# Mutating a nanobody against a bacterial globin

Target, a bacterial globin: MVDLTEEQVYARVGEEGFARLVRAFYAQVPGDDILGPMYPPADLDGAEIRLRDFLVGRFGGPPRYVEQRGHPRLRMRHMPFAIDQRARDRWMVLMENALDEARLPHDVTALMREFLDGVATFMINRT

Starting binder, a nanobody (VHH): EVQLVESGGGVVQPGRSLRLSCAASGFLISFHDMHWVRQAPGKGLEWIGNINLFGDTDYNPSLKSLVTISRDDSTNTLYLQMNSLRAEDTAIYYCARLLHFSPGPTVLRPGEYYWGKGTLVTVSS

The two are predicted to dock like this:
């Protein structure tokens, strides 16, 4: 039986835990030769907030992502980009670095890694 | 605690429409892959369709023209609209939440879902 559920993660790591993770991820993006060109510099702060709020809501926190959007179409925020295998693999490399840097509990890290890996795979070729 | 409570079932005449509701608590449906599944008397589980955490819907091809899945994030409620009901649509209807996000095709393995209590729909003249 798993001791930690996804709904319990927010209580364990709080706003600061999610903020550390997402900041560590986006800090790497401008210098990355694959992902850097995919993100307009003016949108990086917004992208950070959106990913943080998405993860917070997914993992048992307040629904800021849904309340701020008011709109069900997540993929509109990622247009016009189609994610390919190469970009997906690099995205996970940067995310693994961010998970290590965030120093979250090991059980939290495992749950988040599994979810993030699945989402990254789902987004390939905008499927 | 995670709970899913279906409502809106009952006896309905053939040819009519019916909307089922699934009230969720303990989690936010907008961040999960939510499914409708039914079980006719003496039969196995039949997948109806889903709405994923990105808002995309997918349907059982045999039911696609007859059903629509939607959600209301402000009330944390999942809906199933059924049209042109037939006697063979008589079943217990369940809403279900996939436990772990899966990027692949839907495979209905009951242990991979949180299940609601179900609501009975009887299509009868």
């Amino acid at each position: 039986m798993v001791d930690l559920t996804e709904e319990q993660v927010y209580a364990r790591v709080g706003e600061e835990g999610f903020a550390r993770l997402v900041r560590a991820f986006y800090a790497q993006v401008p210098g990355d030769d694959i992902l850097g060109p995919m993100y307009p510099p003016a949108d990086l702060d917004g992208a950070e907030i959106r990913l943080r709020d998405f993860l917070v809501g997914r993992f048992g926190g307040p629904p800021r992502y849904v309340e701020q959007r008011g709109h069900p179409r997540l993929r509109m925020r990622h247009m016009p980009f189609a994610i390919d295998q190469r970009a997906r693999d690099r995205w996970m490399v940067l995310m693994e670095n961010a998970l290590d840097e965030a120093r979250l509990p090991h059980d939290v890290t495992a749950l988040m890694r599994e979810f993030l890996d699945g989402v990254a795979t789902f987004m390939i070729n905008r499927t | 605690e995670v709970q899913l409570v279906e409502s809106g079932g009952g006896v309905v005449q053939p040819g009519r429409s019916l909307r089922l509701s699934c009230a969720a608590s303990g989690f936010l449906i907008s961040f999960h892959d939510m499914h409708w599944v039914r079980q006719a008397p003496g039969k196995g589980l039949e997948w109806i369709g889903n709405i994923n955490l990105f808002g995309d819907t997918d349907y059982n091809p045999s039911l696609k023209s007859l059903v629509t899945i939607s959600r209301d994030d402000s009330t944390n409620t999942l809906y199933l609209q059924m049209n042109s009901l037939r006697a063979e649509d008589t079943a217990i209807y369940y809403c279900a939440r996939l436990l772990h996000f899966s990027p692949g095709p839907t495979v209905l393995r009951p242990g991979e879902y949180y299940w609601g209590k179900g609501t009975l729909v009887t299509v009868s003249s």

Residues are numbered sequentially along each chain, not by an antibody scheme. The site is mostly helical. One side presents target F54, G57, R58, Y65 and V66, and the other a hydrophobic stretch of target F115, G118, V119 and F122. Target E6, E7, E114 and D117 add negative charge.

All structures and binding effects described here are computed predictions, not measurements. Each variant is compared with the reference, the best design so far, which is initially the starting nanobody. Mutations always refer to the binder.

## H32F

In this binder, H32F is predicted to reduce binding. Both rings at this CDR1 position rest against target R58. Binder CDR3 gains contacts with target L111 and E6, but binder F101 and P103 lose target F122, which may outweigh those gains.

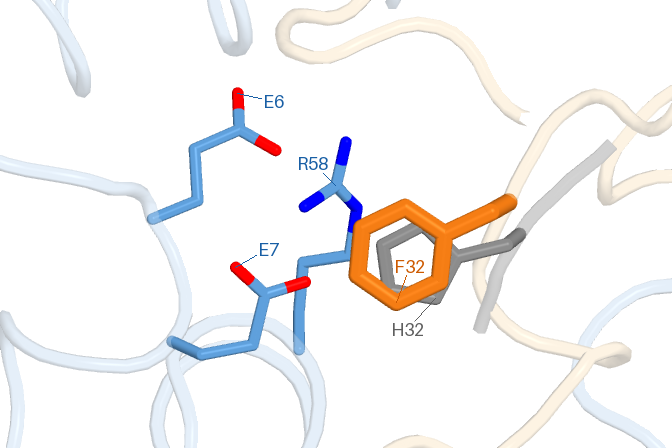
H32F beside target E6, E7 and R58, with the old side chain gray, the new one orange and target residues blue. The close-ups each come from a single predicted structure, whose polar contacts are dashed; the text counts only contacts that most of the models share.

## S30F

The S30F variant's predicted affinity increases. In CDR1, serine only grazes target V66, whereas phenylalanine lies against target Y65, V66, R69 and R75. Binder F54 also reaches target M123. The large ring probably buries surface that serine leaves exposed. This variant becomes the reference.

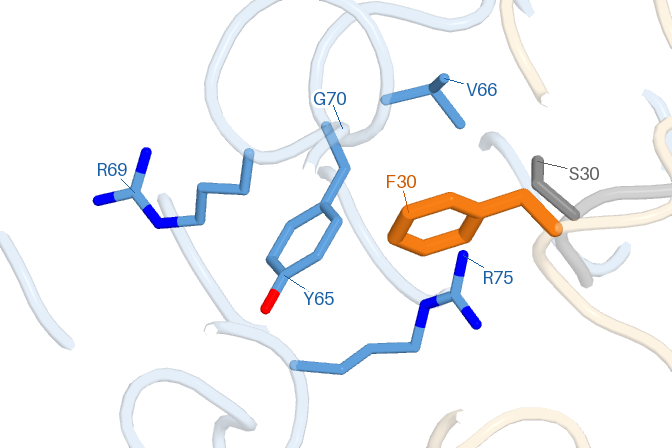
S30F with target Y65, V66, R69 and R75.

## R97W

Modelled affinity is compromised by R97W. The CDR3 arginine forms a salt bridge with target E7, a residue that tryptophan can touch but cannot pair with by charge. A new hydrogen bond from binder H32 to target E7 apparently fails to compensate.

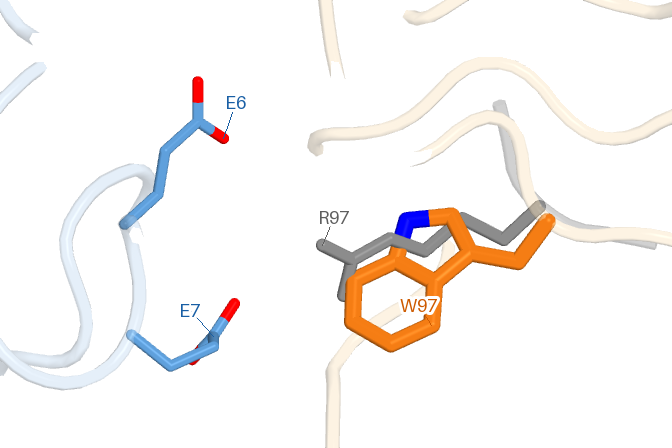
R97W beside target E6 and E7.

## F31Y

Introduced into the reference, F31Y produces no net change in predicted binding. This CDR1 ring keeps target F54, G57, R58 and V66, loses target Y65 and adds a hydrogen bond to the backbone of target F54. Elsewhere, binder R97 gains a salt bridge to target E6, while binder P103 loses target F122. Gains and losses seem to cancel, and the mutation is not kept.

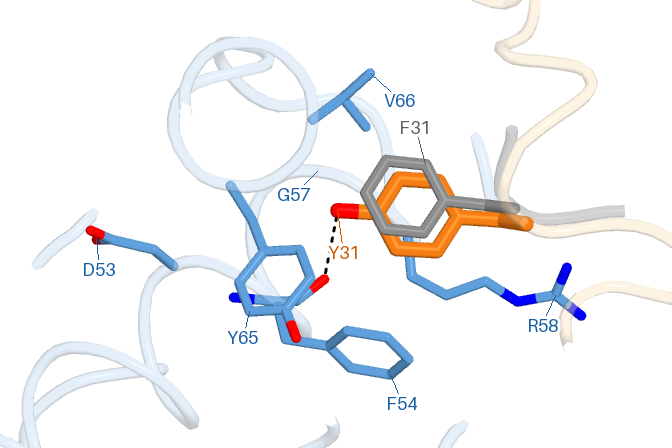
F31Y among target F54, G57, R58, Y65 and V66.

## L53E

L53E sharply reduces predicted binding. In CDR2, leucine contacts target F115, and its backbone hydrogen-bonds to target R75. The variant cannot be placed reliably on the target, plausibly because burying a carboxylate against a hydrophobic surface is costly.

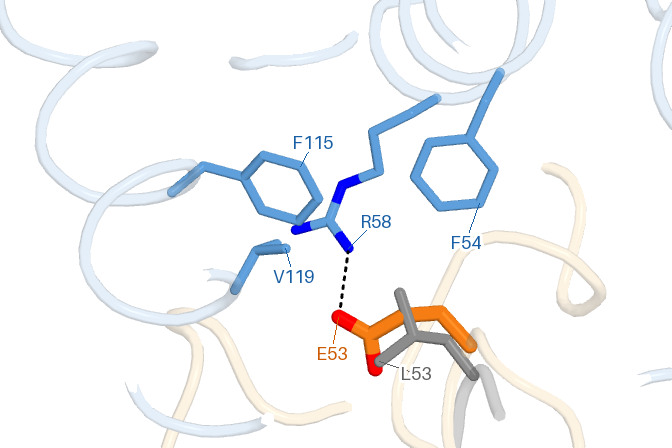
L53E with target F54, R58, F115 and V119.

## F30S/F31Y

The F30S/F31Y variant's computed affinity falls steeply, and no dependable binding mode emerges. Since F31Y alone is neutral, the likely cause is removing binder F30 from the patch around target Y65 and V66. The starting design does dock with serine there, so the combination may also matter.

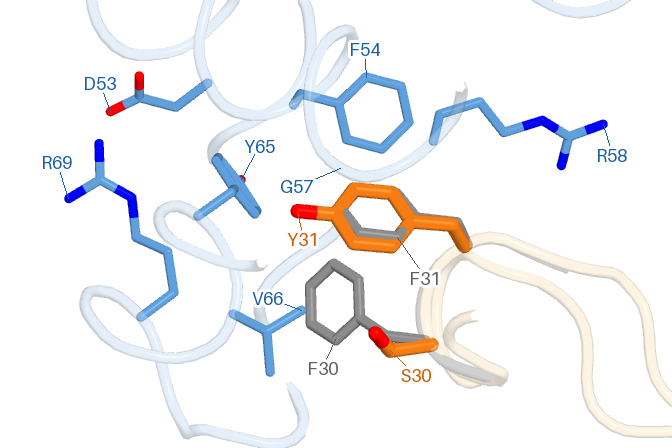
F30S/F31Y near target F54, R58, Y65, V66 and R69.

## F30N/P103F

Predicted affinity is severely compromised by F30N/P103F, and the complex becomes uncertain. The pair removes the CDR1 ring lying on target Y65 and V66, and puts a bulky ring where the CDR3 proline meets target T121 and F122. Either change could be responsible.

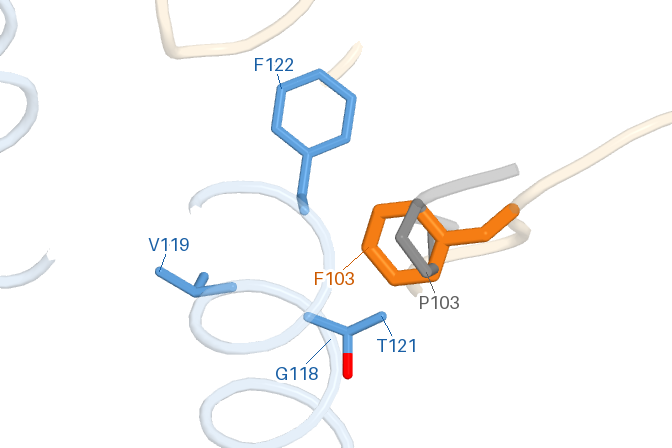
P103F beside target G118, V119, T121 and F122.

## H100Y

Introduced into the reference, H100Y produces a loss in modelled binding. The CDR3 histidine sits against target E114, which tyrosine hardly reaches, and binder P103 loses target T121. The larger ring may shift the loop unfavorably.

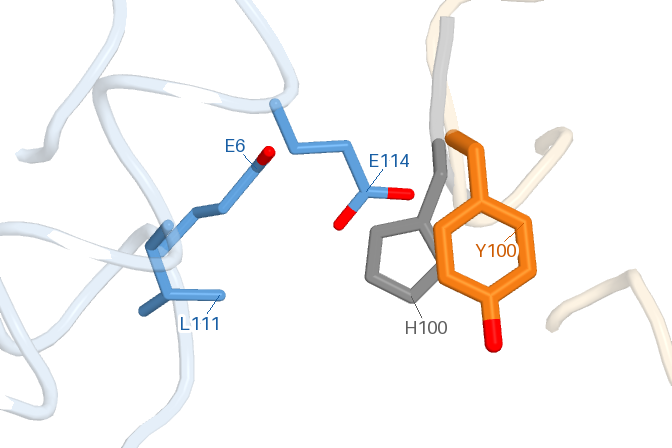
H100Y with target E6, L111 and E114.

## F31P

F31P is predicted to reduce binding greatly, leaving no trustworthy docked structure. Binder F31 spans target F54, G57, R58, Y65 and V66, with a backbone hydrogen bond to target R58. Proline removes the aromatic ring and constrains the backbone, so it could disturb both kinds of interaction.

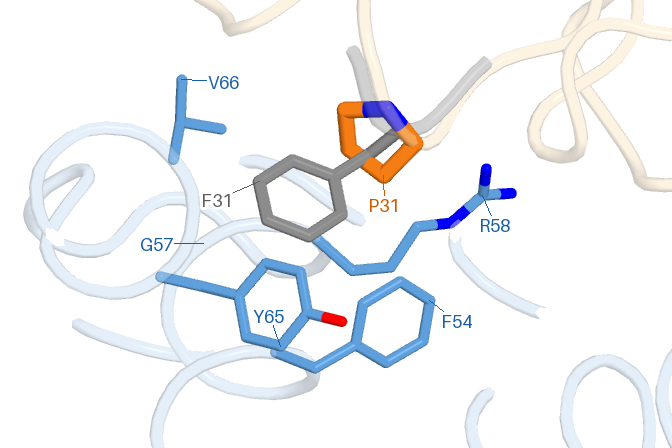
F31P among target F54, G57, R58, Y65 and V66.

## F27Y/L53R

The F27Y/L53R variant's expected affinity drops sharply, and its placement is unresolved. In the reference, binder F27 in CDR1 touches target E7, and binder L53 touches target F115. A charge at binder position 53 is the natural suspect, given L53E, although the two mutations are not separated here.

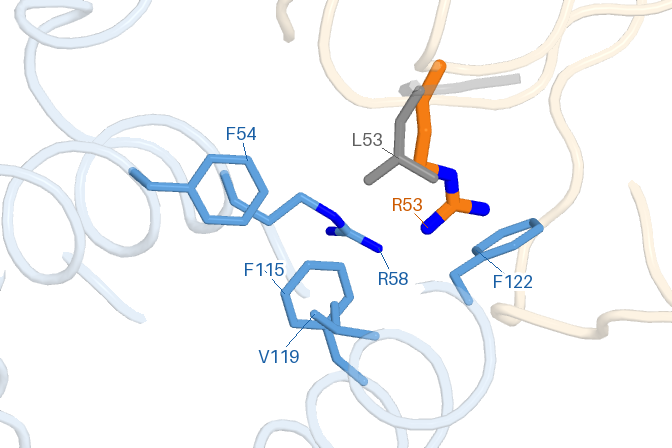
L53R with target F54, R58, F115, V119 and F122.

## L53I

Computed affinity is compromised by L53I. Isoleucine loses leucine's contact with target F115 and the backbone hydrogen bond to target R75, and only brushes target R58 and V119. Because the two side chains are isomers, shape appears to matter here as well as hydrophobicity.

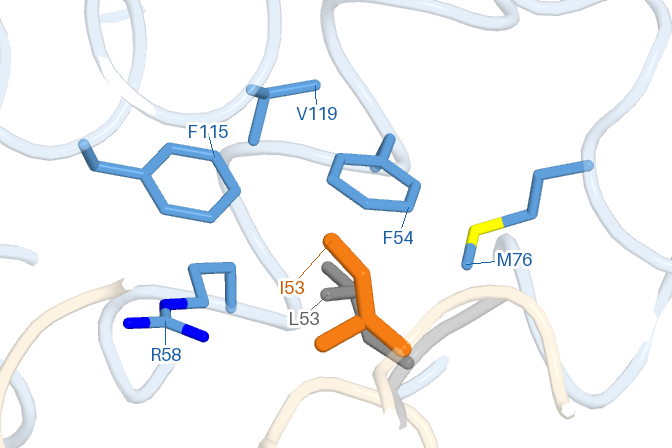
L53I near target R58, M76, F115 and V119.

## F31Y/H32F

Introduced into the reference, F31Y/H32F produces a loss in predicted binding. Tyrosine again trades target Y65 for a hydrogen bond to the target backbone, while phenylalanine cannot keep the hydrogen bond that binder H32 now makes to target R58. A salt bridge appears between binder D73 and target R69. With F31Y neutral alone, H32F is the likelier cause of the loss.

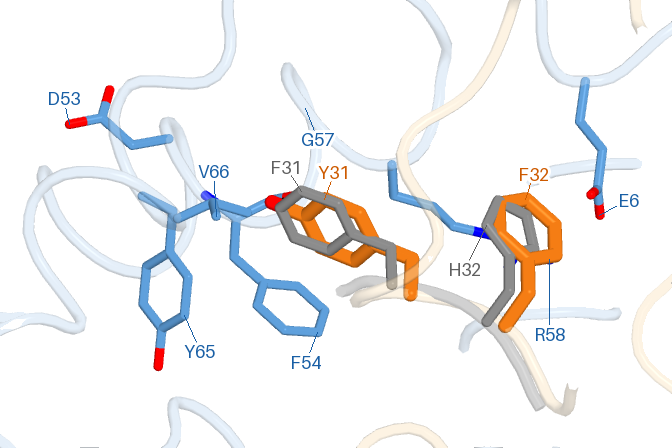
F31Y/H32F beside target F54, G57, R58, Y65 and V66.

## N52L/R97Q

N52L/R97Q strongly reduces modelled binding, and no reliable complex is obtained. Binder N52 in CDR2 only skims target R75 and F122, whereas binder R97 pairs with target E7. Losing that salt bridge probably contributes, as with R97W, but N52L may share the blame.

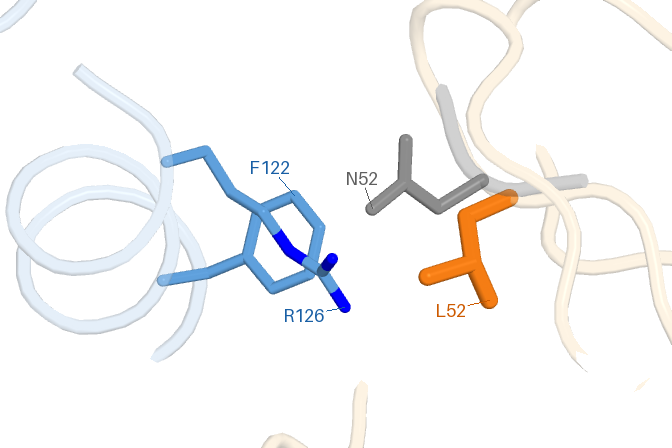
N52L near target F122 and R126.

## L28I/H32F

The L28I/H32F variant's predicted affinity increases. In CDR1, isoleucine touches target P63 just as leucine does, and phenylalanine stays against target R58 without histidine's hydrogen bond. These contacts do not explain the gain. H32F is unfavorable in its earlier settings and L28I is not tested alone, so the credit belongs to the pair. Both join S30F in the reference.

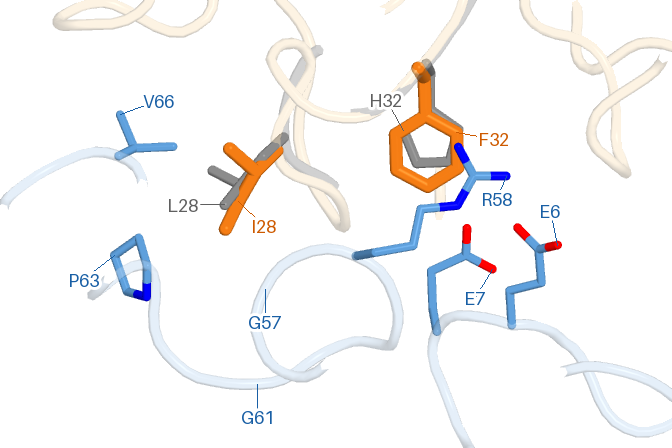
L28I/H32F with target G57, R58, G61 and P63.

## L53P

Expected affinity is badly compromised by L53P, with no well-defined docking. Proline probably cannot reproduce leucine's fit against target F115, and it may also distort the CDR2 backbone.

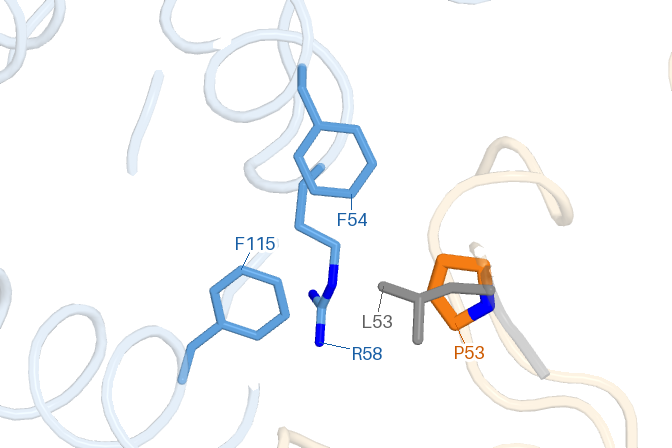
L53P beside target F54, R58 and F115.

## F27W

Introduced into the reference, F27W produces a loss in computed binding. Both the old and new CDR1 rings make only glancing contact with target E7, so the interface offers no clear explanation.

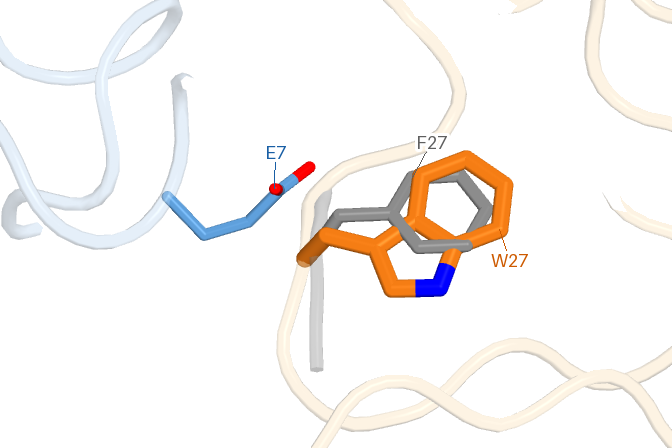
F27W beside target E7.

## F31L/F101H

F31L/F101H is predicted to reduce binding severely, leaving the binding mode in doubt. Binder F31 covers the patch around target G57, while binder F101 in CDR3 covers target F115, G118, V119 and F122. A smaller leucine and a more polar histidine could weaken both sides of the interface, though their effects cannot be separated.

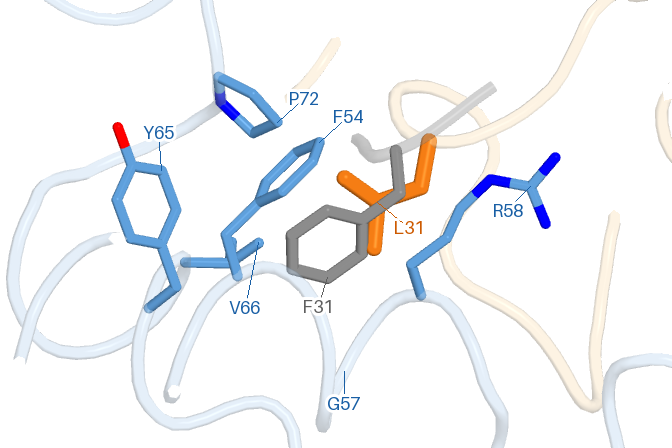
F31L among target F54, G57, R58, Y65 and V66.

## P103R

The P103R variant's modelled affinity increases. In CDR3, proline touches target G118, T121 and F122. Arginine keeps the first of these and forms a salt bridge with target D117, which seems to outweigh the nearby positive charge of target R88.

Other contacts shift too. Binder L53 and F54 gain target V119, and the backbone of binder F101 hydrogen-bonds to target E6. Binder F54 leaves target M79 and M123, and binder D56 loses its salt bridge to target R126. The mutation is kept.

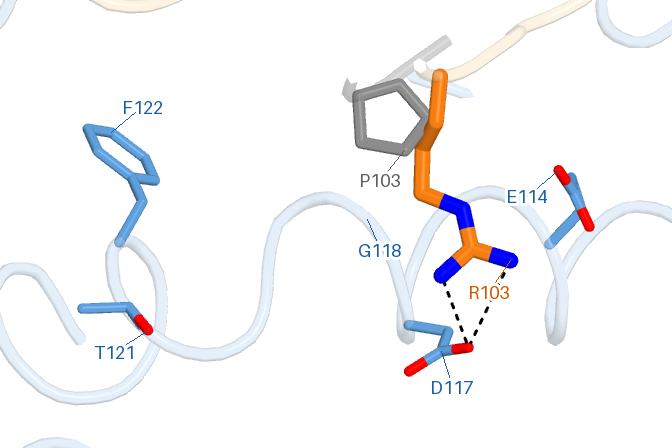
P103R with target E114, D117, G118, T121 and F122.

## L28I/S30F/H32F/P103R

The best design overall carries these four mutations. It has a confidently modelled interface and is predicted to bind far better than the starting nanobody.

Final sequence: EVQLVESGGGVVQPGRSLRLSCAASGFIIFFFDMHWVRQAPGKGLEWIGNINLFGDTDYNPSLKSLVTISRDDSTNTLYLQMNSLRAEDTAIYYCARLLHFSRGPTVLRPGEYYWGKGTLVTVSS

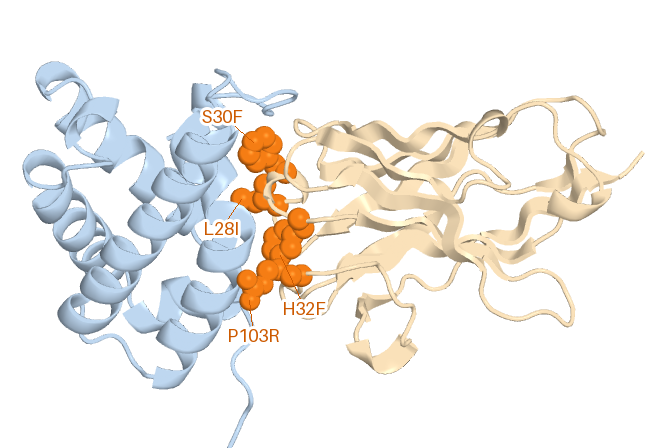
The final complex, with the target pale blue, the binder pale orange and the L28I/S30F/H32F/P103R side chains as orange spheres.

## What the target wants from a binder

The predictions favor a largely aromatic interface. Phenylalanines at binder positions 30 and 31 cover the surface around target G57, Y65 and V66, and tyrosine is tolerated at 31 when binder F30 is present. Binder I28 and F32 are favored as a pair. Binder L53, F54 and F101 cover the hydrophobic stretch from target F115 to F122, with leucine preferred over every alternative tried at 53. Arginines at binder positions 97 and 103 complement target E7 and D117.

In the binder, the predictions argue against charge or altered branching at 53, proline at 31 or 53, a small polar residue at 30, loss of the positive charge at 97, tryptophan at 27 and tyrosine at 100.